# Tuning an antibody Fv against an XRE family transcriptional regulator

The chemical problem at this site on an XRE family transcriptional regulator was that positive charge and hydrophobic surface sat side by side. Lysines and an arginine flanked two loop isoleucines, while nearby helices presented leucine, valine, tyrosines and another arginine. A binder had to cover the nonpolar surface without stranding charges or backbone groups away from water.

Target sequence: MDKDLAHRNILSRFYQALDDLIAKKIIRGVNTYCRLYGIDRRNLTKQREDLSRSIFDVSWLVPLVSVYNISATWLLTGTGEMYT

Starting Fv: VH: QVQLVQSGAEVKKPGSSVKVSCKASGGFFNNAVVGWVRQAPGQGLEWVGSVLLRNGEANYARKFQGRVTITADKSSNIAYMELTSLRFEDTAVYYCARAYGEISLDTLEILDYAMAVWGQGTTVTVSS VL: QSALTQPPSASGSPGQSVTISCTGTYNNIGGDNYVSWYQQHAGKVPKLMIFEDKKESSGVPDRFSGSKSGNTASLTVSGLQAEDEADYYCSSYVRSEKIFVFGGGTKLTVL

Predicted complex (target, then binder):
């Protein structure tokens, strides 16, 4: 497996899911996600600007799976549906 | 883009029942709370009741208890409000609305039930 | 006969500030309750402006602000503009009973 590609694809799906939650008015915005779940907003923004960066924390994924019904399998592999 | 699309206007006789539907474009999500709010001509907003899709729990305003049933069908993404024993004073526009579903990780509770997305309204006229 | 009391009307000139009050009880405002505010233009559906007492909904101008003290919530519209002319409703989610209540509404006129 190309580790750099896997890293970037997982992050791409993270931001895709976050954008979809905002578009569906499930959460208000990125600032709210960061505030509720203890994420540095500047780091989340910087990571989005260059997906190859390594400032990502794996804990950023947890709320998507645990409370917003984003599929962990989809998030990690891209297979199946975005939502469980 | 989230939209709530409601069923069309109804004209009903006193003593009859009405069932209004509310469909979310793009579907509902597990944490959805769907509320029903009515507005009689020239009057203010009045909460009728709501349902939490996760478990089907419905809560109703006291004045409607016993006459209203609010349900949701997750497979079709449609919520319903049924009001029975209709009276002239039930003439109103009935709105469905949906809350934001933001959840605290600590409590796993919805933080605020404020109604962020609204349907277009369904006019129900009760006349003889 | 609303559980939450609002003045029936309010008015101001362009550029001024107007505050709309919403008074209830400990059980429906002063306690562990969240207040929201809705704007409704004539003939239109309501729009959420403020939630959790003071947080602005997406797309709401900064000149709309909410606050709560004791059993009274307030919506302040600063820098009043013509398009702010509408009906404004406060609402409270009463967590202990899992119910909502609305205020009677306030018609805001821009002079």
């Amino acid at each position: 497996m190309d580790k750099d590609l896997a890293h970037r694809n997982i992050l791409s799906r993270f931001y895709q899911a976050l954008d979809d939650l905002i578009a569906k008015k499930i959460i208000r915005g990125v600032n709210t996600y960061c505030r509720l779940y203890g994420i540095d907003r500047r780091n989340l923004t910087k990571q989005r600007e260059d997906l190859s960066r390594s400032i990502f924390d794996v804990s950023w994924l947890v709320p998507l799976v645990s409370v917003y019904n984003i599929s962990a399998t989809w998030l990690l592999t891209g297979t199946g549906e975005m939502y469980t | 883009q989230v939209q709530l699309v409601q069923s069309g206007a109804e004209v009903k006789k006193p003593g009859s029942s009405v069932k209004v539907s509310c469909k979310a474009s793009g579907g509902f999500f597990n944490n959805a709370v769907v509320g029903w709010v009515r507005q009689a001509p020239g009057q203010g907003l009045e909460w009728v009741g709501s349902v939490l899709l996760r478990n089907g729990e419905a809560n109703y305003a006291r004045k409607f208890q016993g006459r209203v049933t609010i349900t949701a069908d997750k497979s079709s993404n449609i919520a319903y409000m049924e009001l029975t024993s209709l009276r002239f004073e039930d003439t109103a526009v009935y709105y469905c609305a949906r809350a934001y579903g933001e959840i605290s990780l600590d409590t796993l509770e919805i933080l605020d039930y404020a109604m962020a997305v609204w349907g277009q309204g369904t006019t129900v006229t009760v006349s003889s | 006969q609303s559980a939450l009391t609002q003045p029936p009307s309010a008015s101001g000139s362009p550029g001024q500030s107007v505050t709309i009050s919403c008074t209830g009880t400990y059980n429906n405002i002063g306690g562990d309750n969240y207040v929201s505010w809705y704007q409704q233009h004539a003939g239109k559906v309501p729009k959420l402006m403020i939630f959790e007492d003071k947080k602005e909904s997406s797309g709401v101008p900064d000149r709309f602000s909410g606050s709560k003290s004791g059993n009274t919530a307030s919506l302040t519209v600063s820098g009043l503009q013509a398009e702010d002319e509408a009906d404004y409703y406060c609402s409270s989610y009463v967590r202990s009973e899992k119910i909502f209540v609305f205020g009677g509404g306030t018609k805001l006129t821009v002079l």

Numbering runs sequentially along each chain, not by an antibody scheme, and binder residues are labelled heavy or light. All structures and binding outcomes here were computed, and none was measured. A script chose each step's mutations and applied them to the incumbent, the best design up to that point.

## Step 1: heavy Y100L/L111I

Against the starting design, heavy Y100L/L111I was predicted to bind worse, and it was dropped. In CDR-H3, heavy Tyr100 had lain along target Lys25, Ile26, Ile27 and Arg28, while heavy Leu111 had met target Leu36. The variant could not be placed reliably. Leucine probably covered less of the target loop than a broad aromatic ring, although either mutation could have been responsible.

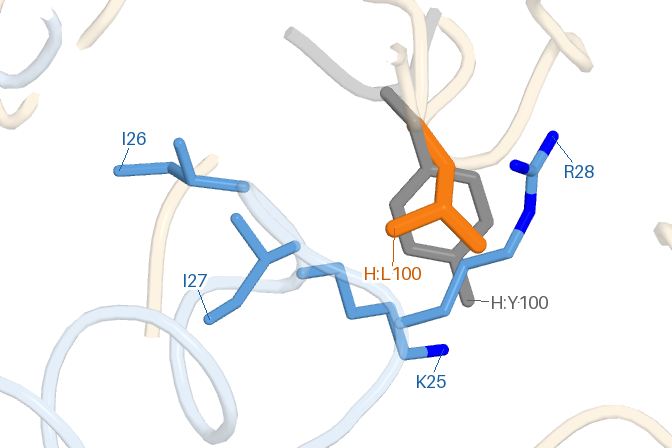
Heavy Y100L is shown beside target Lys25, Ile26, Ile27 and Arg28, with the old side chain gray, the new one orange and target residues blue. Each close-up shows one of several predicted models, with close polar atoms joined by dashes; some don't hold up in repeat predictions, and the text doesn't count them.

## Step 2: heavy E102D

With heavy E102D adopted, the target was expected to be held more tightly, and this variant became the incumbent. Like the glutamate, heavy Asp102 formed a salt bridge with target Arg28, hydrogen-bonded to its backbone and touched target Ile27 and Thr32, but it no longer reached target Leu36. Elsewhere, heavy Ala116 gained contact with target Lys25, and heavy Tyr100 lost target Ile26. Being one methylene shorter, aspartate may have supplied the same charge pair with less flexibility to give up.

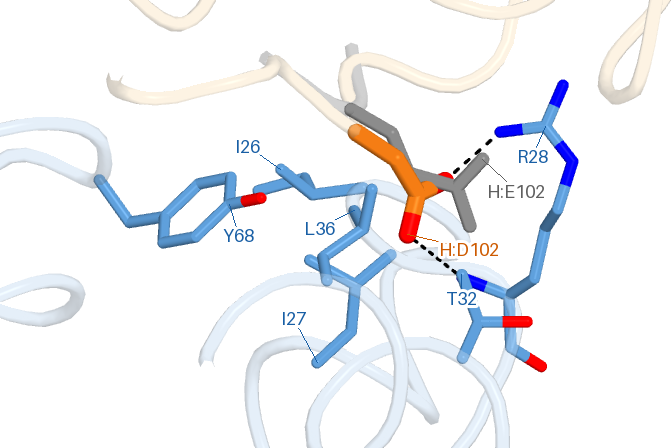
Heavy E102D is shown with target Ile26, Ile27, Arg28, Thr32, Leu36 and Tyr68.

## Step 3: light F51Y

For light F51Y, the computed verdict was destabilizing for binding, so the incumbent stayed. Light Phe51, a framework residue, had rested against target Arg28, and the tyrosine variant gave no dependable binding geometry. The added hydroxyl may have lacked room at the tip of the ring.

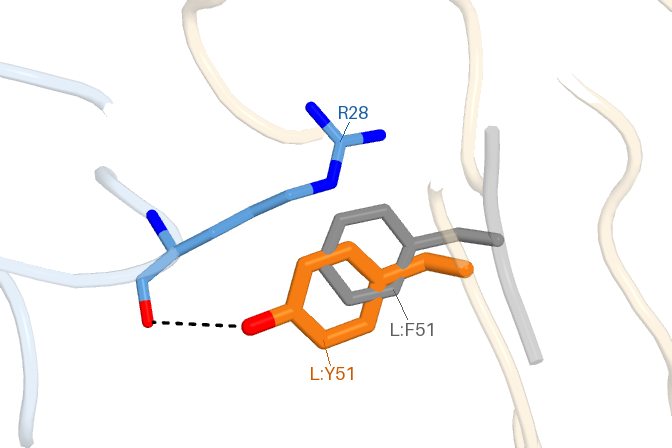
Light F51Y is shown next to target Arg28.

## Step 4: heavy N31G/Y100H

Compared with the incumbent, heavy N31G/Y100H was judged far worse in predicted binding and was discarded. Heavy Asn31 in CDR-H1 had hydrogen-bonded to the backbone of target Val67, and heavy Tyr100 had covered target Lys25, Ile27 and Arg28. The new contacts were uncertain. Glycine removed the bonding amide and histidine offered a smaller, more polar ring, so both could have contributed.

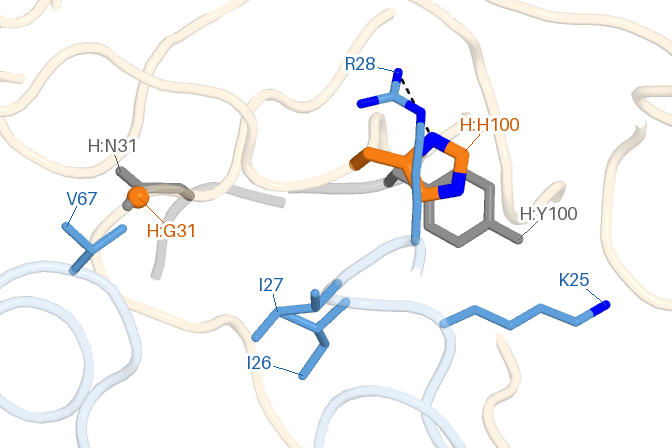
Heavy N31G/Y100H is shown with target Lys25, Ile26, Ile27, Arg28 and Val67.

## Step 5: light S58D

Had light S58D been adopted, the target would have been held about equally tightly, according to the model. Neither serine nor aspartate at this CDR-L2 position made a lasting target contact. Negative charge without a partner apparently offered little, even against a basic site, and the incumbent was kept.

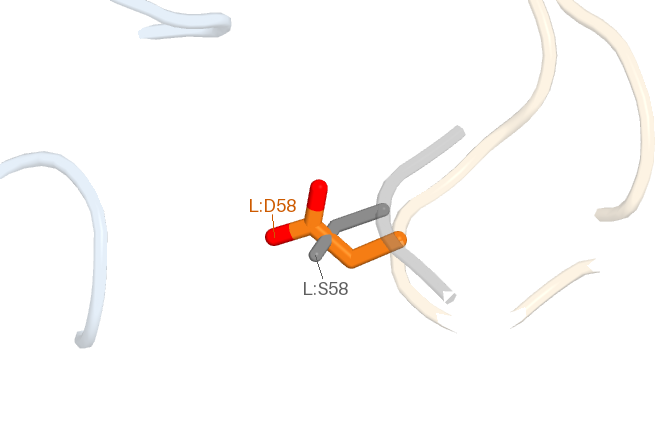
Light S58D is shown with no target residue near enough to draw.

## Step 6: heavy Y100D/light K55D

Heavy Y100D/light K55D came out as strongly destabilizing for predicted binding and was rejected. Light Lys55 had sat near the like charge of target Arg35, so reversing it was chemically plausible. However, heavy Asp100 put a small, strongly hydrated group where a ring had covered the target loop. With no trustworthy structure, losing that ring was only the likelier explanation, and the charge reversal's own effect remained unknown.

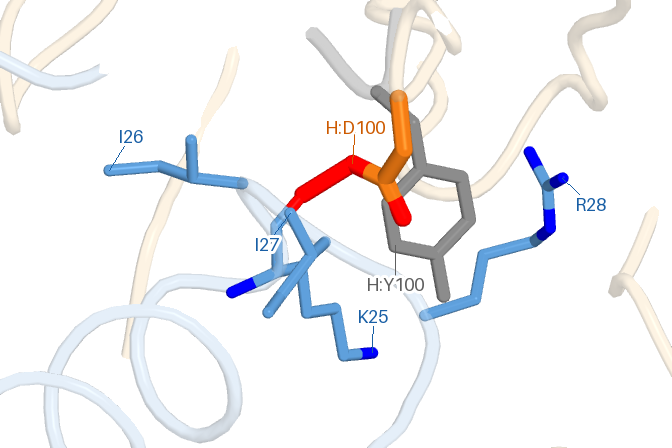
Heavy Y100D is shown with target Lys25, Ile26, Ile27 and Arg28.

## Step 7: heavy I103Y

Heavy I103Y was weighed against the incumbent, and its modelled binding was far worse, so isoleucine stayed. Heavy Ile103 had touched target Val67 while its backbone hydrogen-bonded to target Tyr37 and Tyr68. The variant's position was unresolved, but a bulky ring could have pushed that backbone away from its partners.

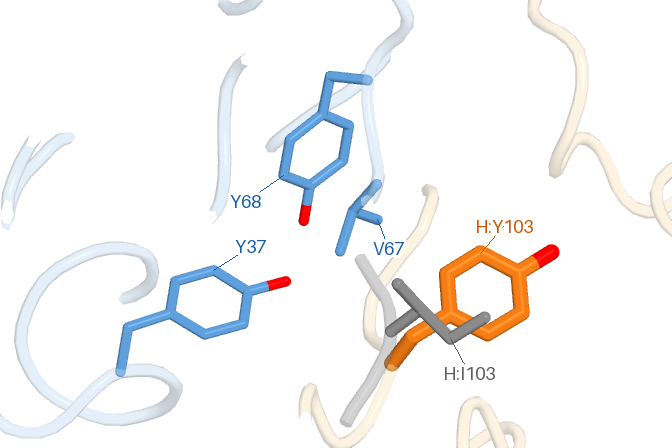
Heavy I103Y is shown among target Tyr37, Val67 and Tyr68.

## Step 8: heavy A116N

With heavy A116N, the predicted hold on the target was far weaker, and the mutation was dropped. The methyl of heavy Ala116, near the base of CDR-H3, had nestled against target Lys25. No reliable complex emerged with asparagine, which was perhaps too large or too polar for that space.

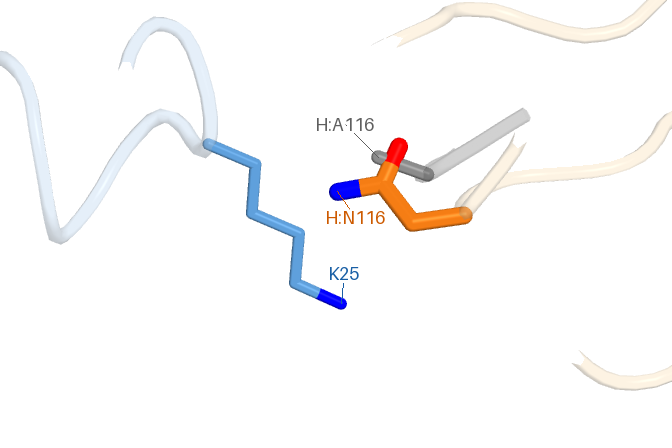
Heavy A116N is shown beside target Lys25.

## Step 9: heavy L111M/A114V

The computed verdict on heavy L111M/A114V was stabilizing for binding, and both mutations joined heavy E102D in the incumbent. Local contacts did not explain this: heavy Met111 lacked leucine's steady contact with target Leu36, and heavy Val114 only grazed target Arg28, as alanine had.

Farther away, heavy Phe29 gained contact with target Tyr68, the heavy Gly101 backbone hydrogen-bonded to that tyrosine, and heavy Tyr100 recovered target Ile26. Heavy Asn30 lost its hydrogen bond to target Asn69, and heavy Asp102 lost both target Ile27 and its bond to the target Arg28 backbone. CDR-H3 may have settled differently, but neither mutation could be credited alone.

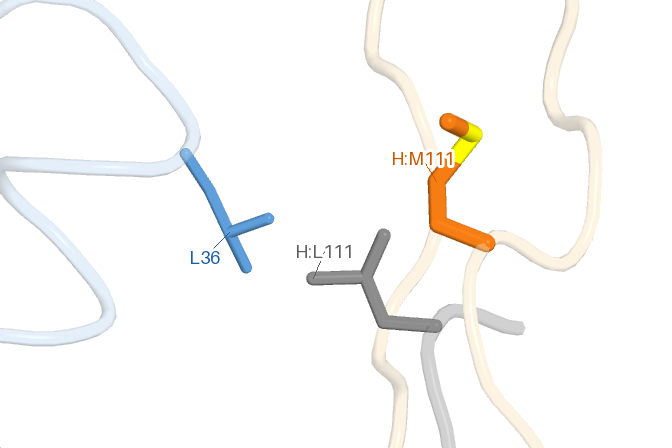
Heavy L111M is shown with target Leu36.

## Step 10: heavy F29Y

Set against the incumbent, heavy F29Y was judged roughly equivalent in predicted binding and was not taken up. Heavy Tyr29 kept phenylalanine's contacts with target Ile26 and Tyr68 and added target Asn69, while heavy Asp102 reached target Leu36. The hydroxyl seemed to fit, but the additional contacts brought no clear benefit.

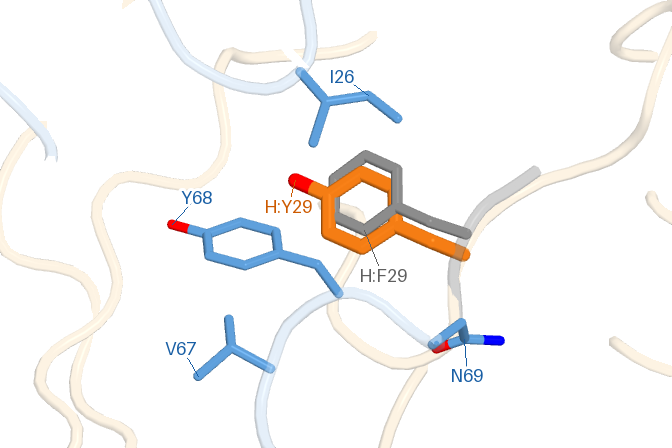
Heavy F29Y is shown with target Ile26, Val67, Tyr68 and Asn69.

## Step 11: heavy R98Y/V114W

Adopting heavy R98Y/V114W was expected to loosen the hold on the target greatly, so the incumbent stood. Heavy Arg98 had hydrogen-bonded to the backbone of target Lys24 and Lys25, and heavy Val114 had just brushed target Arg28. The variant's placement was doubtful. Tyrosine probably could not replace arginine's hydrogen-bond donors, and tryptophan may have added crowding.

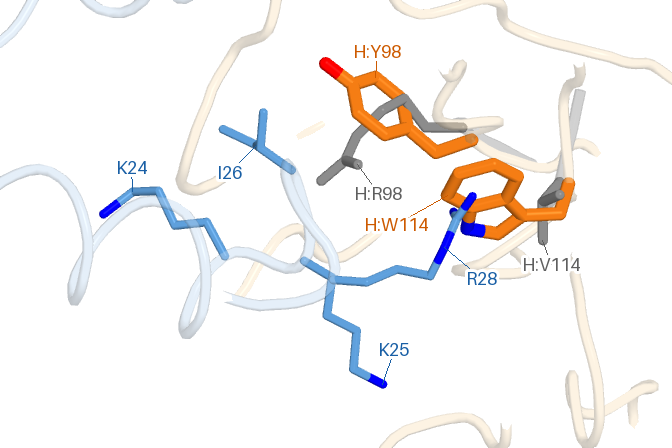
Heavy R98Y/V114W is laid onto the earlier design's pose, with target Lys24, Lys25, Ile26 and Arg28.

## Step 12: light K54E

Light K54E was rated strongly destabilizing for modelled binding and was discarded. Light Lys54 had made no persistent target contact, and the glutamate variant yielded no convincing complex. The contacts did not explain the loss, though an indirect effect on CDR-L2 shape was possible.

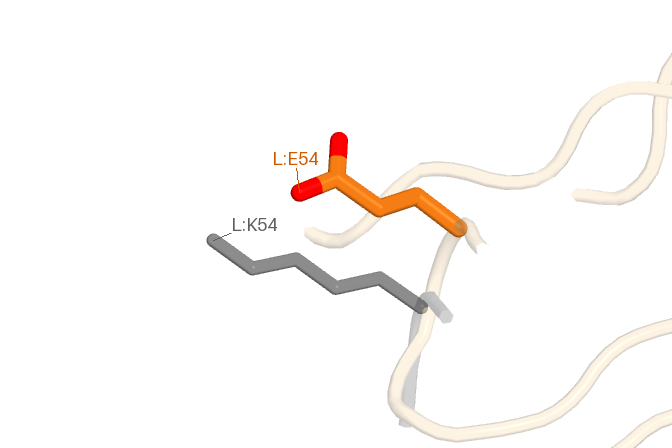
Light K54E is shown with no target residue within drawing range.

## Step 13: heavy F29Y/G101P

Relative to the incumbent, heavy F29Y/G101P had far worse predicted binding and was rejected. Heavy Phe29 had touched target Ile26 and Tyr68, while the heavy Gly101 backbone had hydrogen-bonded to the target Ile26 backbone and to target Tyr68. New contacts could not be assigned. Since heavy F29Y alone had been neutral, suspicion fell on proline, which lacks an amide hydrogen and restricts backbone angles.

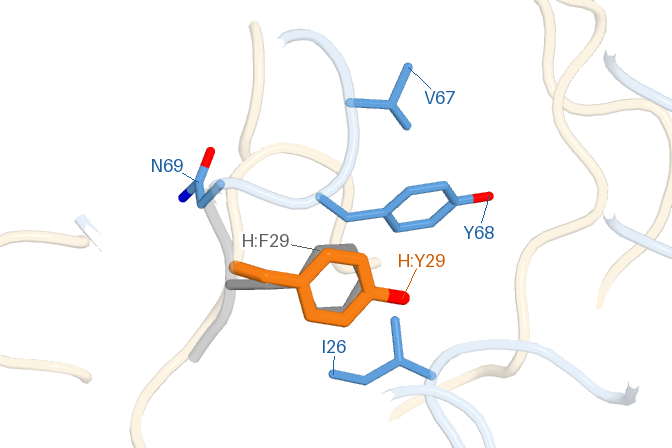
Heavy F29Y is shown near target Ile26, Val67, Tyr68 and Asn69.

## Step 14: heavy F29Y/M111L/Y113M

With heavy F29Y/M111L/Y113M, the target was predicted to be held far more tightly, and this became the incumbent. Heavy Tyr29 retained the ring contacts with target Ile26 and Tyr68. Restored heavy Leu111 skimmed target Leu36, where methionine had made no steady contact, and heavy position 113 had no consistent target partner before or after.

These small differences did not account for so large a gain. Given the earlier neutrality of heavy F29Y, a change in CDR-H3's internal packing or a combined effect seemed plausible.

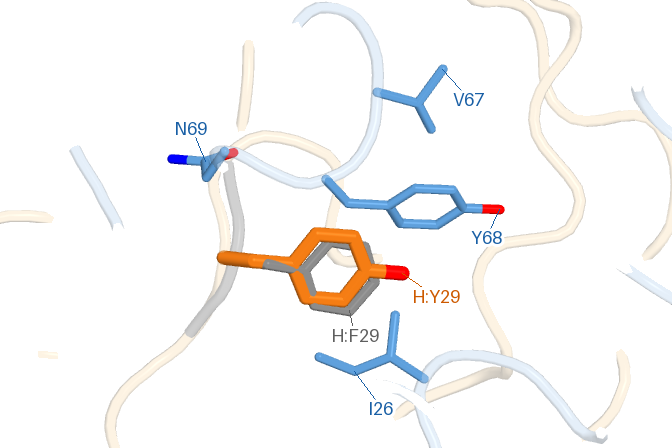
Heavy F29Y is shown alongside target Ile26, Val67, Tyr68 and Asn69.

## Step 15: heavy Y29G/heavy L111K/light E52D

For heavy Y29G/heavy L111K/light E52D, the predicted verdict was strongly destabilizing for binding, and none was kept. The variant could not be positioned with confidence. Glycine removed the ring that had met target Ile26 and Tyr68, and lysine replaced a faint hydrophobic contact at target Leu36 with positive charge. Light Glu52 had formed salt bridges with target Arg28 and Arg35, which a shorter aspartate might not span. Any of these could have mattered.

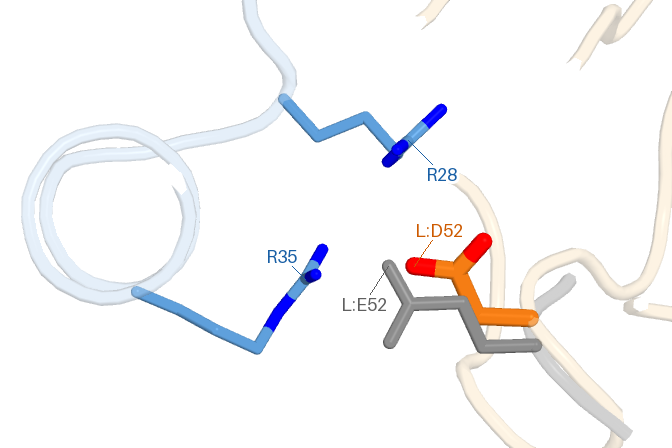
Light E52D is laid onto the earlier design's pose, with target Arg28 and Arg35.

## Step 16: heavy L111E/light F51N

Heavy L111E/light F51N was judged about equal in computed binding to the incumbent, which stayed. Heavy Glu111 contacted target Leu36 more fully than leucine had, and light Asn51 still lay against target Arg28. Heavy Asp112 gained a salt bridge to that arginine, heavy Asp102 met target Leu36, and light Tyr34 met target Arg35, which was no longer close to light Lys55. These gains may have offset the loss of hydrophobic side chains.

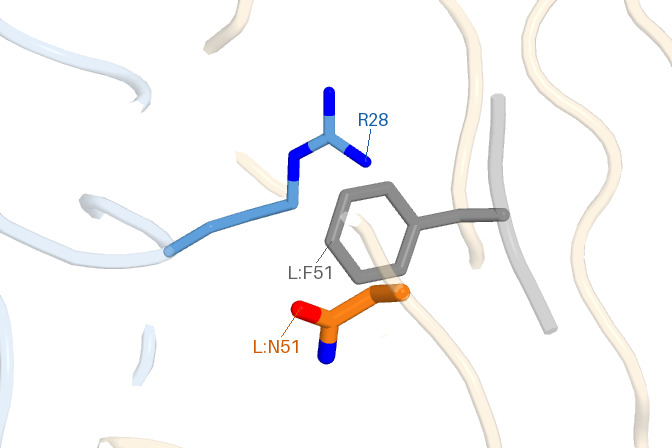
Light F51N is shown beside target Arg28.

## Step 17: heavy G101A/I103F/L111F

Had heavy G101A/I103F/L111F been adopted, the predicted hold on the target would have been far weaker, so it was discarded. Heavy Ala101 lost glycine's backbone hydrogen bonds to target Ile26 and Tyr68. Heavy Phe103 still touched target Val67 but lost the backbone bond to target Tyr37, and heavy Leu105 parted from target Val62.

Heavy Phe111 and Asp102 pressed against target Leu36, and heavy Asp112 formed a salt bridge with target Arg28, without rescuing the design. Added bulk had probably displaced the CDR-H3 backbone, though no single mutation was isolated.

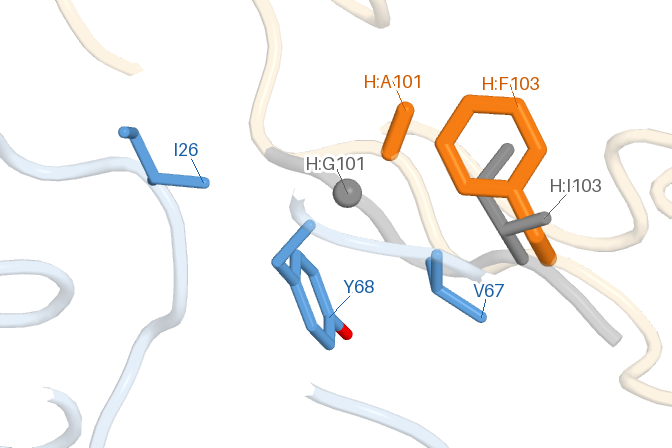
Heavy G101A/I103F is shown with target Ile26, Val67 and Tyr68.

## The resulting design

The best design came from step 14 and differed from the start by heavy F29Y/E102D/Y113M/A114V. Its interface was modelled with confidence, and its predicted binding was far better than that of the starting Fv.

Final Fv: VH: QVQLVQSGAEVKKPGSSVKVSCKASGGFYNNAVVGWVRQAPGQGLEWVGSVLLRNGEANYARKFQGRVTITADKSSNIAYMELTSLRFEDTAVYYCARAYGDISLDTLEILDMVMAVWGQGTTVTVSS VL: QSALTQPPSASGSPGQSVTISCTGTYNNIGGDNYVSWYQQHAGKVPKLMIFEDKKESSGVPDRFSGSKSGNTASLTVSGLQAEDEADYYCSSYVRSEKIFVFGGGTKLTVL

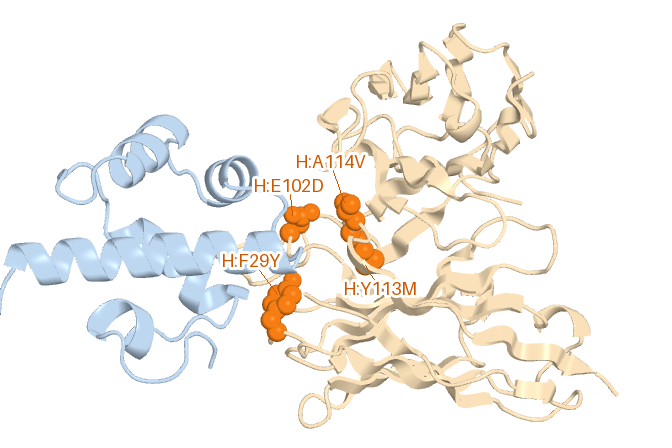
The whole final complex is shown with the target pale blue, the binder pale orange and side chains that differ from the start as orange spheres.

## What this target wanted from a binder

The predictions favored a CDR-H3 fitted closely along target Lys24 to Arg28. That meant hydrogen-bond donors from heavy Arg98, a broad ring at heavy Tyr100, an unhindered backbone at heavy Gly101 and a short acid, heavy Asp102, facing target Arg28. Aliphatic heavy Ile103 and Leu105 covered the helical patch around target Tyr37, Pro63 and Val67, while an aromatic ring at heavy position 29 spanned target Ile26 and Tyr68. Light Glu52 paired with target Arg28 and Arg35. Several of these preferences rested on modelled contacts or combined mutations, so they were less certain than the preference for heavy Asp102.

The predictions disfavored replacing heavy Tyr100 or Gly101, putting a ring at heavy position 103, and swapping heavy Ala116 for asparagine or light Phe51 for tyrosine. Heavy position 111 appeared more forgiving. Indiscriminate negative charge was no shortcut, being neutral at light position 58 and very costly at light position 54. Overall, the favored designs preserved the hydrogen bonds of the heavy Gly101 and Ile103 backbone and kept their acids within reach of a target arginine.